# A β-Sheet Minibinder on a Reverse Transcriptase Surface

The target is a reverse transcriptase from Pleocyemata, possibly one domain of it; such enzymes copy RNA into DNA. The binder is a minibinder of 67 residues. Structures and binding changes alike come from a prediction model, not from laboratory measurement.

Target sequence: MISSFADDTNISHVVDDINDVHLLQEDLNIIYLWANENNMTFNEEKFEALRCGPNQALKDTTKLLTEGGKEVYNKPHVKCLGVFLSENATFEHHIAATIKKARGMAGWILRTISSREKEVILTLWRSMVQPLLDYCSQLWSPQKKGIIQNLETVQRSFTRNIKGMRDLSYWDRLNQLGLYSQQRRRD

Starting design: RKLDVLGIRLFDKGDNRVLIIIVKRKEGVTSTFIFIFSKDGSSVTVYIILDNKEKGDYIILKLPFTR

This is the structural model for those sequences.
């Protein structure tokens, strides 16, 4: 029973991997059409692919092809928007790494910039930190509640450091700063 | 063919302009397109992320282009 179930599960995963690769091939073909219409030049040898997940062995059974018919080879890691993604990390690990980078950027602002005036600090927040948080929620899973709570903690801790804000509740801080919570920004 | 768009974002990051488009492909499967446009518009890096939440797997393509 357990062995038979595991065999059925492996067959189901191979079929699902083929379907997912087919969907990704369609996506790639859309990008080719866009690139051609915009007179873009590409070098297929610089294309990179990263496959991540708990069942790595089954993912090697299907192939993704360029427009020229060349196979796109998997790499162990890919850098995306300043985050180094690896095949050995879960989706949640990559999101956590991006949130950690956002926390680091927020900390750098507070260590490097002496002003705590609303206009100065909010400008730095909106230009340097918020885009990383938006990247996490828009790219990886807009409906994952745990991710949104992690994004919220970055804003919660940061806003305490703005002049006059430390003694206010988080919701009062957001109201006076004209900020939405990270949850509200995603709604 | 019609795309089921779940979200679109456009923002600047450093010297680059970033466009993100999230598309529902089927139940539990999304594709995310990220276009990173260089400041002078001479190059674009495109990422395609296909995310299958039922399996906990995802596939990322990185596709650099130049004019």
């Amino acid at each position: 029973m357990i062995s038979s179930f595991a065999d059925d599960t492996n067959i189901s995963h191979v079929v699902d991997d083929i379907n997912d690769v087919h969907l990704l091939q369609e996506d790639l073909n859309i990008i080719y059409l866009w690139a051609n219409e915009n007179n873009m030049t590409f070098n297929e040898e610089k294309f990179e692919a990263l496959r991540c997940g708990p069942n790595q062995a089954l993912k090697d059974t299907t192939k993704l092809l360029t427009e020229g018919g060349k196979e796109v080879y998997n790499k162990p890691h890919v850098k995306c928007l300043g985050v180094f993604l690896s095949e050995n990390a879960t989706f949640e690990h990559h999101i956590a790494a991006t949130i950690k980078k956002a926390r680091g950027m927020a900390g750098w602002i507070l260590r490097t910039i002496s002003s705590r005036e609303k206009e100065v600090i909010l400008t730095l927040w909106r230009s340097m930190v918020q885009p990383l948080l938006d990247y996490c929620s828009q790219l990886w899973s807009p409906q994952k509640k745990g991710i949104i709570q992690n994004l919220e903690t970055v804003q919660r801790s940061f806003t305490r450091n703005i002049k006059g804000m430390r003694d206010l509740s988080y919701w009062d801080r957001l109201n006076q700063l004209g900020l939405y919570s990270q949850q509200r920004r995603r709604d | 063919r019609k795309l089921d768009v779940l979200g679109i974002r456009l923002f600047d990051k450093g010297d680059n302009r970033v466009l993100i488009i999230i598309v529902k492909r089927k139940e539990g499967v999304t594709s995310t397109f990220i276009f990173i446009f260089s400041k002078d518009g001479s190059s674009v890096t495109v990422y395609i992320i296909l995310d299958n939440k039922e399996k906990g797997d995802y596939i990322i393509l990185k596709l650099p282009f130049t004019r």

The starting design lays a β-sheet over the target's helices and one of its strands. The binder's strand 5 runs beside the target strand holding E48 to C52, and backbone hydrogen bonds join binder Y58, I60 and K62 to target C52, L50 and E48. Greasy side chains from the binder's strands 3, 4 and 5, among them F33, F35, I48 and F65, cover the target's L24, L28, I31 and W34. Around this core lie charges: binder R25 pairs with target E26 and D27, and binder K55 with target D17 and D20. Each mutant below is compared with the running best, and its mutations are carried forward only if computed binding goes up.

Mutant 1. The mutation is I to F at position 60, in the binder's strand 5. Computed binding goes down, and the starting design remains the running best. I60 shares backbone hydrogen bonds with the target's L50 and lies against its L50 and L85. The model places F60 without confidence, so its new contacts can't be read. The larger ring may simply be too bulky here.

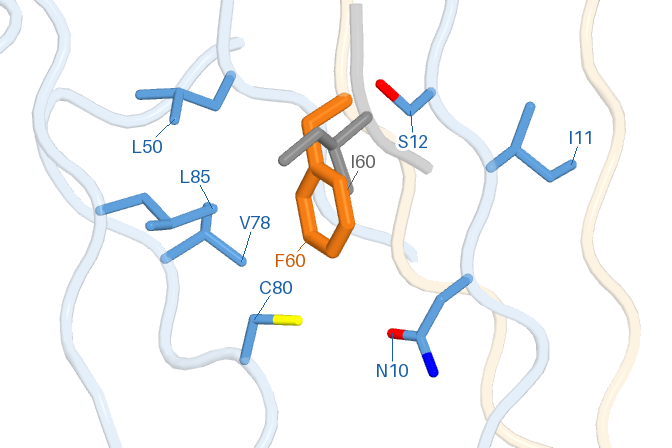
I60F in close-up, with the old side chain gray, the new one orange and target residues including L50, C80 and L85 blue. In every panel, a dashed line is a polar contact in that particular model; only those that persist from model to model count as bonds in the text.

Mutant 2. Here Y becomes K at position 47, in strand 4. Computed binding drops sharply, and the mutation is not kept. Y47 makes a hydrogen bond to the backbone of the target's K79 and rests on K79 and C80. No trustworthy placement emerges for K47. A likely reason is that lysine gives up the aromatic ring and brings a positive charge towards K79, which is also positive.

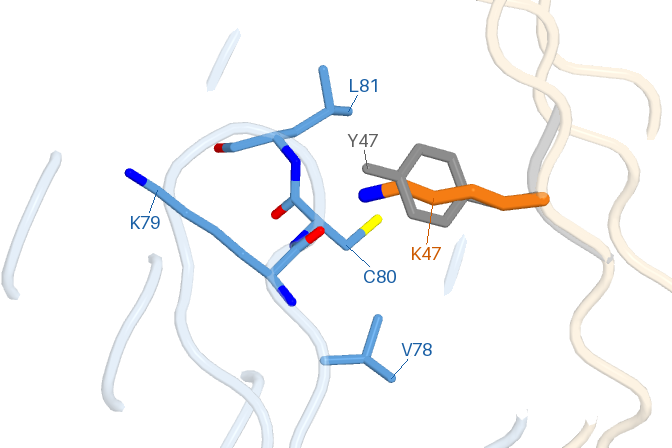
Y47K laid onto the earlier design's pose, with target residues V78, K79, C80 and L81.

Mutant 3. The mutation is R to S at position 9, on strand 1. Computed binding goes up, making this the new running best. R9 lies against the target's Q138, whereas the small S9 hardly reaches it. The mutant thus gains while losing a contact, and nothing in the listed contacts explains why.

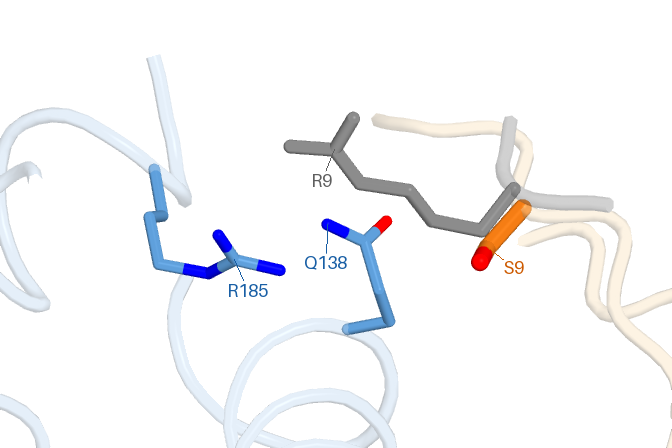
R9S in close-up, with target residues Q138 and R185.

Mutant 4. Three mutations arrive together: K to D at position 13, V to A at position 44 and D to L at position 51. Computed binding rises again, and all three are carried forward. K13 gives up a hydrogen bond to the backbone of the target's L81, and A44 loses V44's packing on W34 and M40. L51, by contrast, now lies against F91. Elsewhere, binder F11 meets target P131, and the backbone of binder D12 bonds with that of target S127. Leucine probably suits greasy F91 better than an acid does, but the three effects cannot be separated.

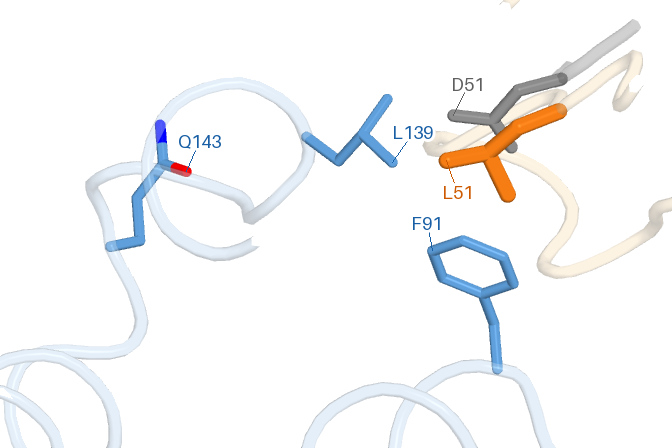
D51L in close-up, with target residues F91, L139 and Q143.

Mutant 5. V to N at position 29 is joined by K to I at position 55. Computed binding falls, so the running best stands. K55, in a loop, forms a salt bridge with the target's D17; I55 touches H13 instead. N29 gains packing on L23, while binder K26 loses its salt bridge with target D20. An uncharged isoleucine cannot pair with the acids in this region, which may account for some of the loss, though N29 could contribute.

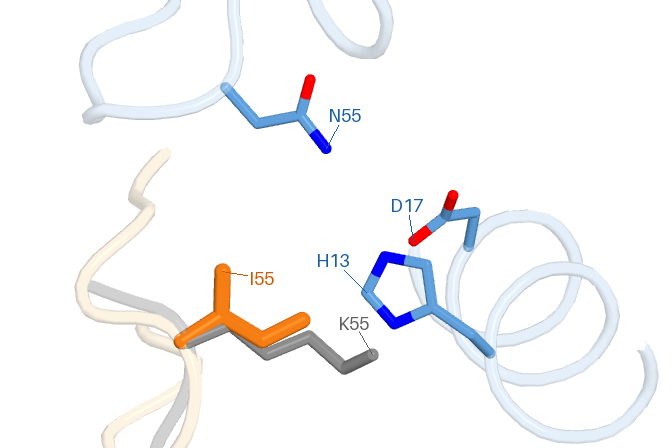
K55I in close-up, with target residues H13, D17 and N55.

Mutant 6. F to I at position 11, F to M at position 35 and I to M at position 59 are made together. The mutant does worse in computed binding and is dropped. The binder shifts on the target. I11 leaves P131 and L132 for V120, and M35 loses F35's hold on W34, keeping only a light touch on I31. M59 still covers L24 and R51 and adds D20 and V21. Losing an aromatic ring beside W34 may hurt, but the shift and the other mutations blur the cause.

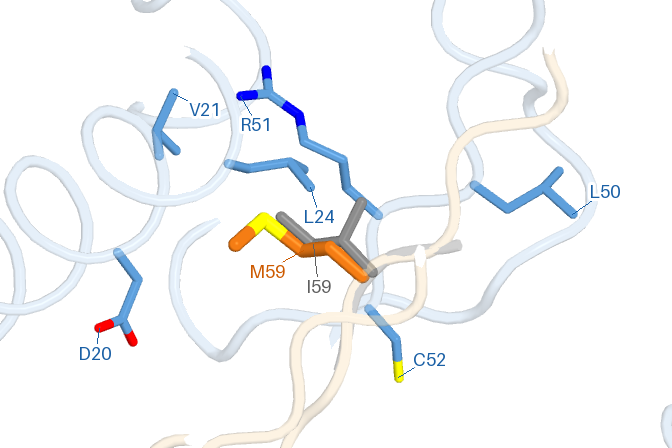
I59M, with the old binder laid onto the new pose and target residues including D20, V21, L24 and R51.

Mutant 7. L to F at position 10 comes with I to V at position 22. Computed binding stays about level, and the running best is unchanged. F10, like L10, only grazes the target's S127 and P131. V22, on strand 2, keeps I22's contact with L139 but no longer reaches Q138. Both swaps exchange one greasy side chain for another, which fits the small effect.

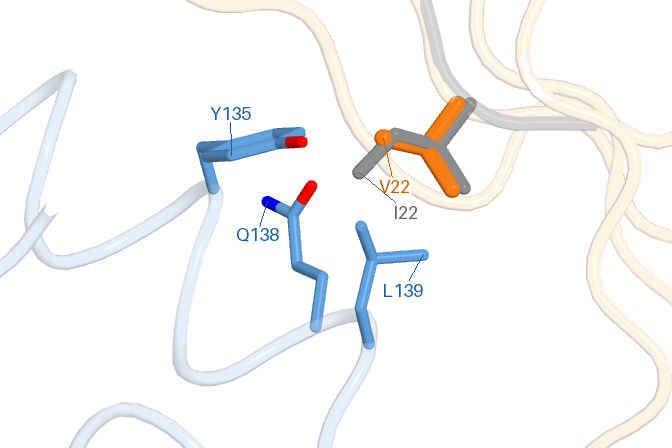
I22V in close-up, with target residues Y135, Q138 and L139.

Mutant 8. The single mutation is L to M at position 51. Computed binding goes down, and L51 stays. Both side chains lie against the target's F91, so the contact at this position does not explain the result. The visible losses are at binder D57, which no longer touches target G53 and L58 or bonds to the backbone of N55. They may matter, but how M51 would cause them is unclear.

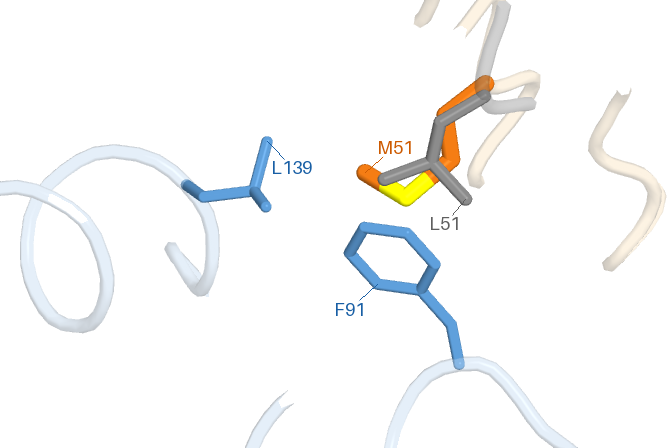
L51M in close-up, with target residues F91 and L139.

Mutant 9. L to E at position 50 is paired with L to A at position 63. Computed binding is almost unmoved, and neither mutation is carried forward. E50 still rests on the target's L24 and now L23, despite sitting near D27, a like charge. A63 keeps F42 and F47 but loses L28. Binder R25 lets go of target L23 and binder K26 of target D20, while binder Y58 gains target L50 and L85. Gains and losses may roughly cancel.

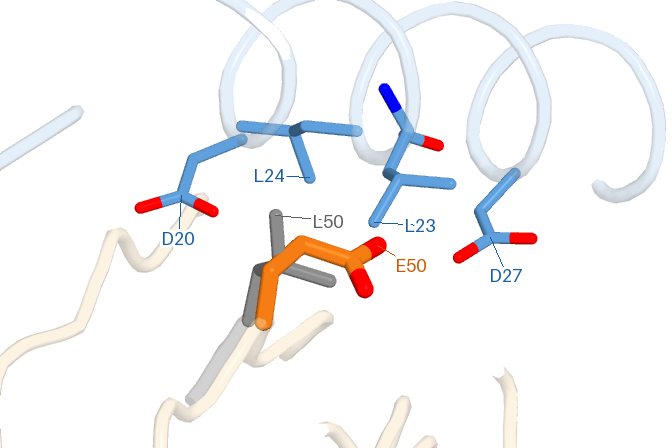
L50E in close-up, with target residues D20, L23, L24 and D27.

Mutant 10. R to F at position 1 accompanies D to Q at position 57. This pair lowers computed binding, leaving the running best in place. F1 replaces R1's salt bridge to the target's E26 with packing on E26 and I30. Q57 keeps L58 but loses G53, N55 and the hydrogen bond to N55's backbone. Trading charge for a ring beside an acid may be costly, but either mutation could be responsible.

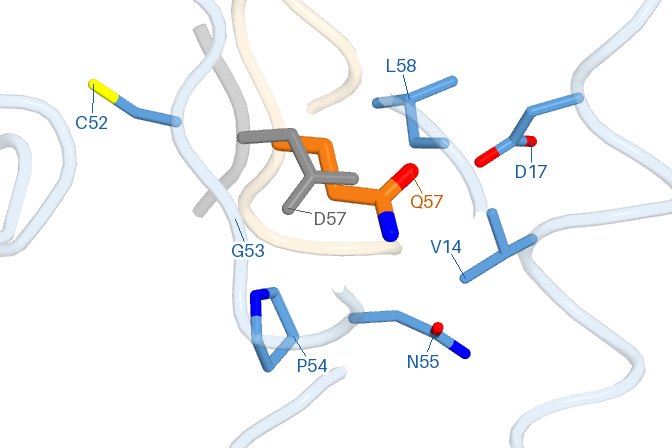
D57Q in close-up, with target residues including D17, G53, N55 and L58.

Mutant 11. The mutations are F to H at position 35, V to E at position 46 and K to E at position 62. Computed binding falls steeply, and none is kept. In the running best, F35 covers the target's I31 and W34, V46 covers I31 and F42, and K62 lies along E48 and V78. The model cannot settle the mutant's placement. Acids facing greasy I31 and F42 on one side and acidic E48 on the other are a plausible cause, though the triple change hides each share.

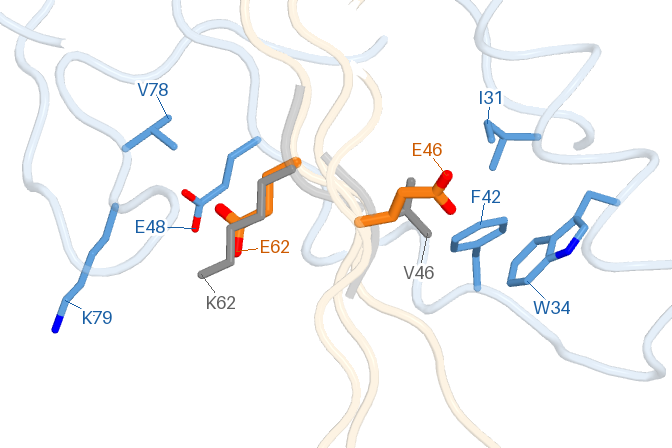
K62E and V46E laid onto the earlier design's pose, with target residues including I31, F42, E48 and V78.

Mutant 12. G to S at position 7 is combined with S to R at position 9. Computed binding goes up, and this mutant becomes the running best. The binder shifts, and R9 lies against the target's E119 and T123, with a hydrogen bond to T123, where S9 made only faint contacts. S7 barely meets T123. Binder D13 also bonds to the backbone of target S114. Arginine's positive charge probably suits acidic E119. Position 9 is thus arginine again, but in different surroundings from those at the start.

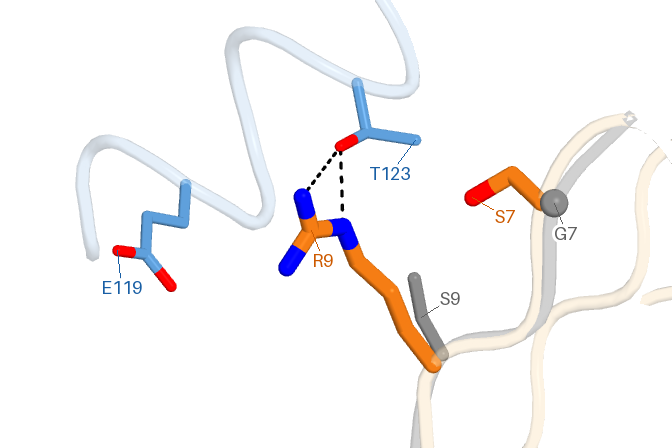
S9R and G7S, with the old binder laid onto the new pose and target residues E119 and T123.

Mutant 13. R to N at position 9, Y to T at position 47 and L to V at position 61 are tried at once. The result is a large drop in computed binding, and the running best holds. N9 loses E119 and the hydrogen bond to T123. Y47, which now lies against the target's W108 and T112, gives way to a threonine touching W108 alone. V61 loses A49 and L64. Smaller side chains at all three positions give up contact, a likely shared cause.

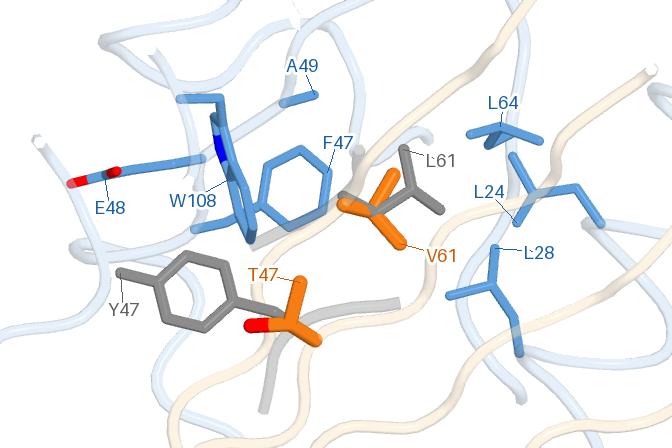
L61V and Y47T in close-up, with target residues including L24, F47, A49, L64 and W108.

Mutant 14. F to L at position 33, L to S at position 50 and D to N at position 57 form the next set. Computed binding again falls far, so all three are discarded. L33 leaves the target's D27 and only brushes I31; S50 keeps L24 but loses D20. D57's salt bridge with K101 becomes a hydrogen bond from N57. Losing the negative charge opposite K101 may weaken the hold, though the other two mutations also cost contacts.

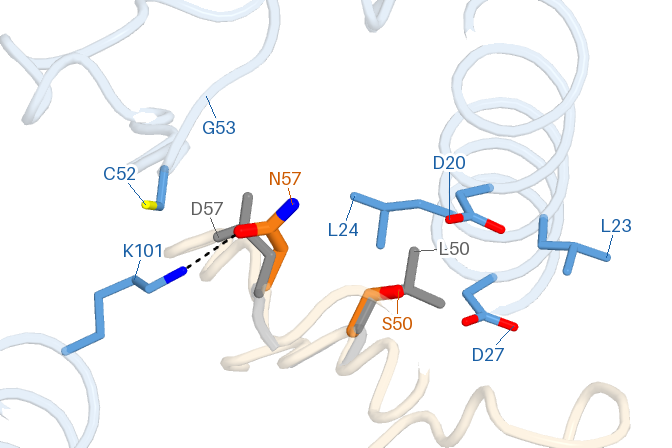
D57N and L50S in close-up, with target residues including D20, L24, D27 and K101.

Mutant 15. Position 57 changes alone, from D to V. Computed binding goes down by a large margin, and D57 stays. The salt bridge with the target's K101 is gone, and V57 only skims C52, G53, P54 and L58. Binder R9 also loses its contacts with target T123. Since valine carries no charge to answer K101, the lost pairing is a reasonable explanation.

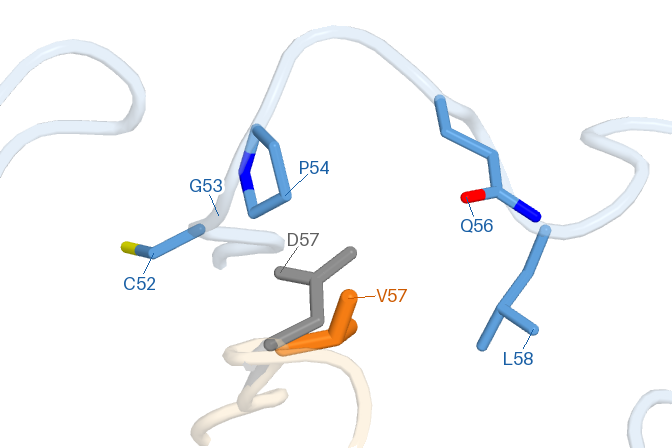
D57V, with the old binder laid onto the new pose and target residues C52, G53, P54, Q56 and L58.

Mutant 16. R to E at position 9 comes with K to Y at position 55. Computed binding goes down, and the pair is rejected. E9 sits near the target's E119, acid against acid. Y55 loses K55's salt bridges with D17 and D20, and also the hydrogen bond from K55's backbone to Y135. Both changes work against the target's negative charges, which probably explains the loss without showing which matters more.

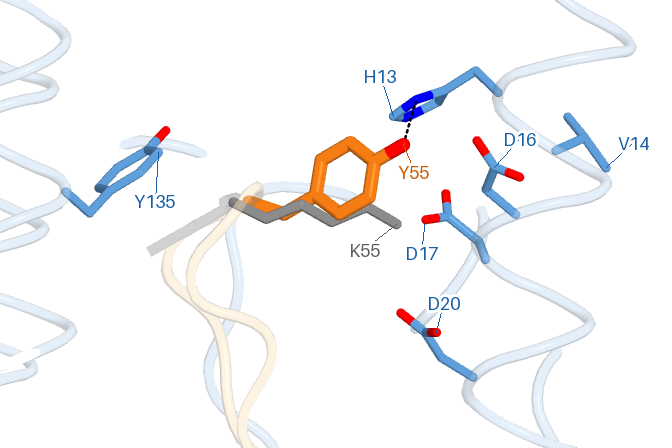
K55Y in close-up, with target residues including D16, D17, D20 and Y135.

Mutant 17. F to R at position 33, L to T at position 63 and P to Y at position 64 are introduced together. Computed binding remains about the same, so the running best is kept. R33 trades packing on the target's D27 and I31 for a salt bridge with D27. T63 holds F42 and F47 but not L28. Y64 retains the backbone bonds with N43 and adds packing there. The new charge pair may offset the lost greasy contact.

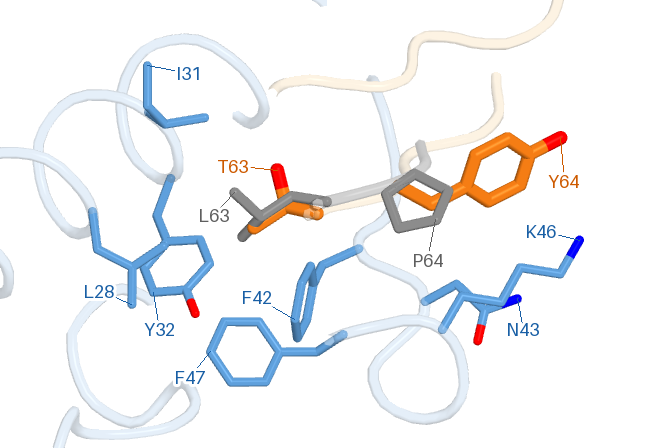
P64Y and L63T in close-up, with target residues including L28, F42, N43, K46 and F47.

Mutant 18. The mutations are R to K at position 25, V to L at position 29 and T to E at position 32. Computed binding plunges, and none is adopted. K25 keeps the target's L23 and D27 but loses the salt bridge with E26 and the hydrogen bond to L23's backbone. L29 touches as lightly as V29 did, while E32 swaps M128 for W140. The binder shifts, and binder R9 loses target E119 and T123. The weaker grip at position 25 may contribute, but the cause stays mixed.

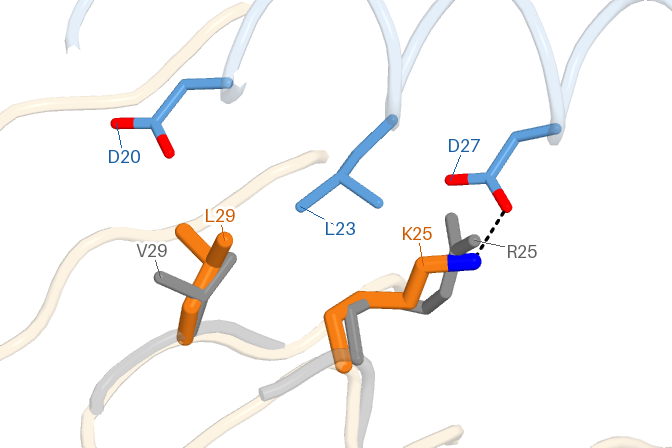
R25K and V29L, with the old binder laid onto the new pose and target residues D20, L23 and D27.

The overall best is therefore the design from mutant 12, whose computed binding is far above that of the starting design. It differs from the start by S7, D13, A44 and L51.

Final design: RKLDVLSIRLFDDGDNRVLIIIVKRKEGVTSTFIFIFSKDGSSATVYIILLNKEKGDYIILKLPFTR

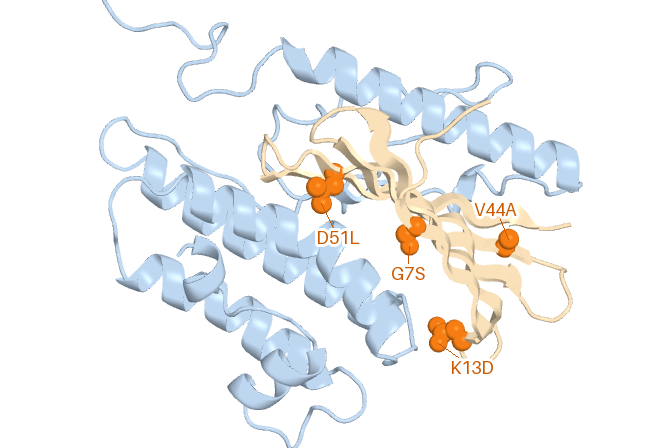
The whole final complex, with the target pale blue, the binder pale orange and the side chains that differ from the start shown as orange spheres.

What the predictions favor on this target is a greasy sheet edged with well-placed charges. At the center, binder F33, F35, V46, I48 and F65 cover the target's I31 and its neighbors. Position 35 seems to want an aromatic ring beside W34, since methionine and histidine both appear in losing sets. Position 47 also favors an aromatic: lysine fails alone, and threonine fails in company. Position 60 prefers isoleucine to phenylalanine, and position 51 leucine to methionine, each tested singly.

At the rim, the target's acids call for positive side chains: R1 and R25 for E26, R25 for D27, and K55 for D17 and D20. The evidence at these positions comes only from combined mutations. D57 answers K101 in the final pose, and its replacement by valine alone gives the clearest warning against removing that charge. Position 9 depends on its setting: serine improves the starting design, while arginine, arriving with S7, improves a later one by reaching E119 and T123.

Some positions look forgiving. Within their sets, position 63 accepts alanine or threonine, position 64 tyrosine, and position 33 arginine, which can pair with D27. Position 50 is less certain, with glutamate tolerated in one set and serine part of a heavy loss in another. The predictions advise against acids facing E48 or E119, against charge placed at I31 and F42 without a partner, and against trimming several contact side chains at once.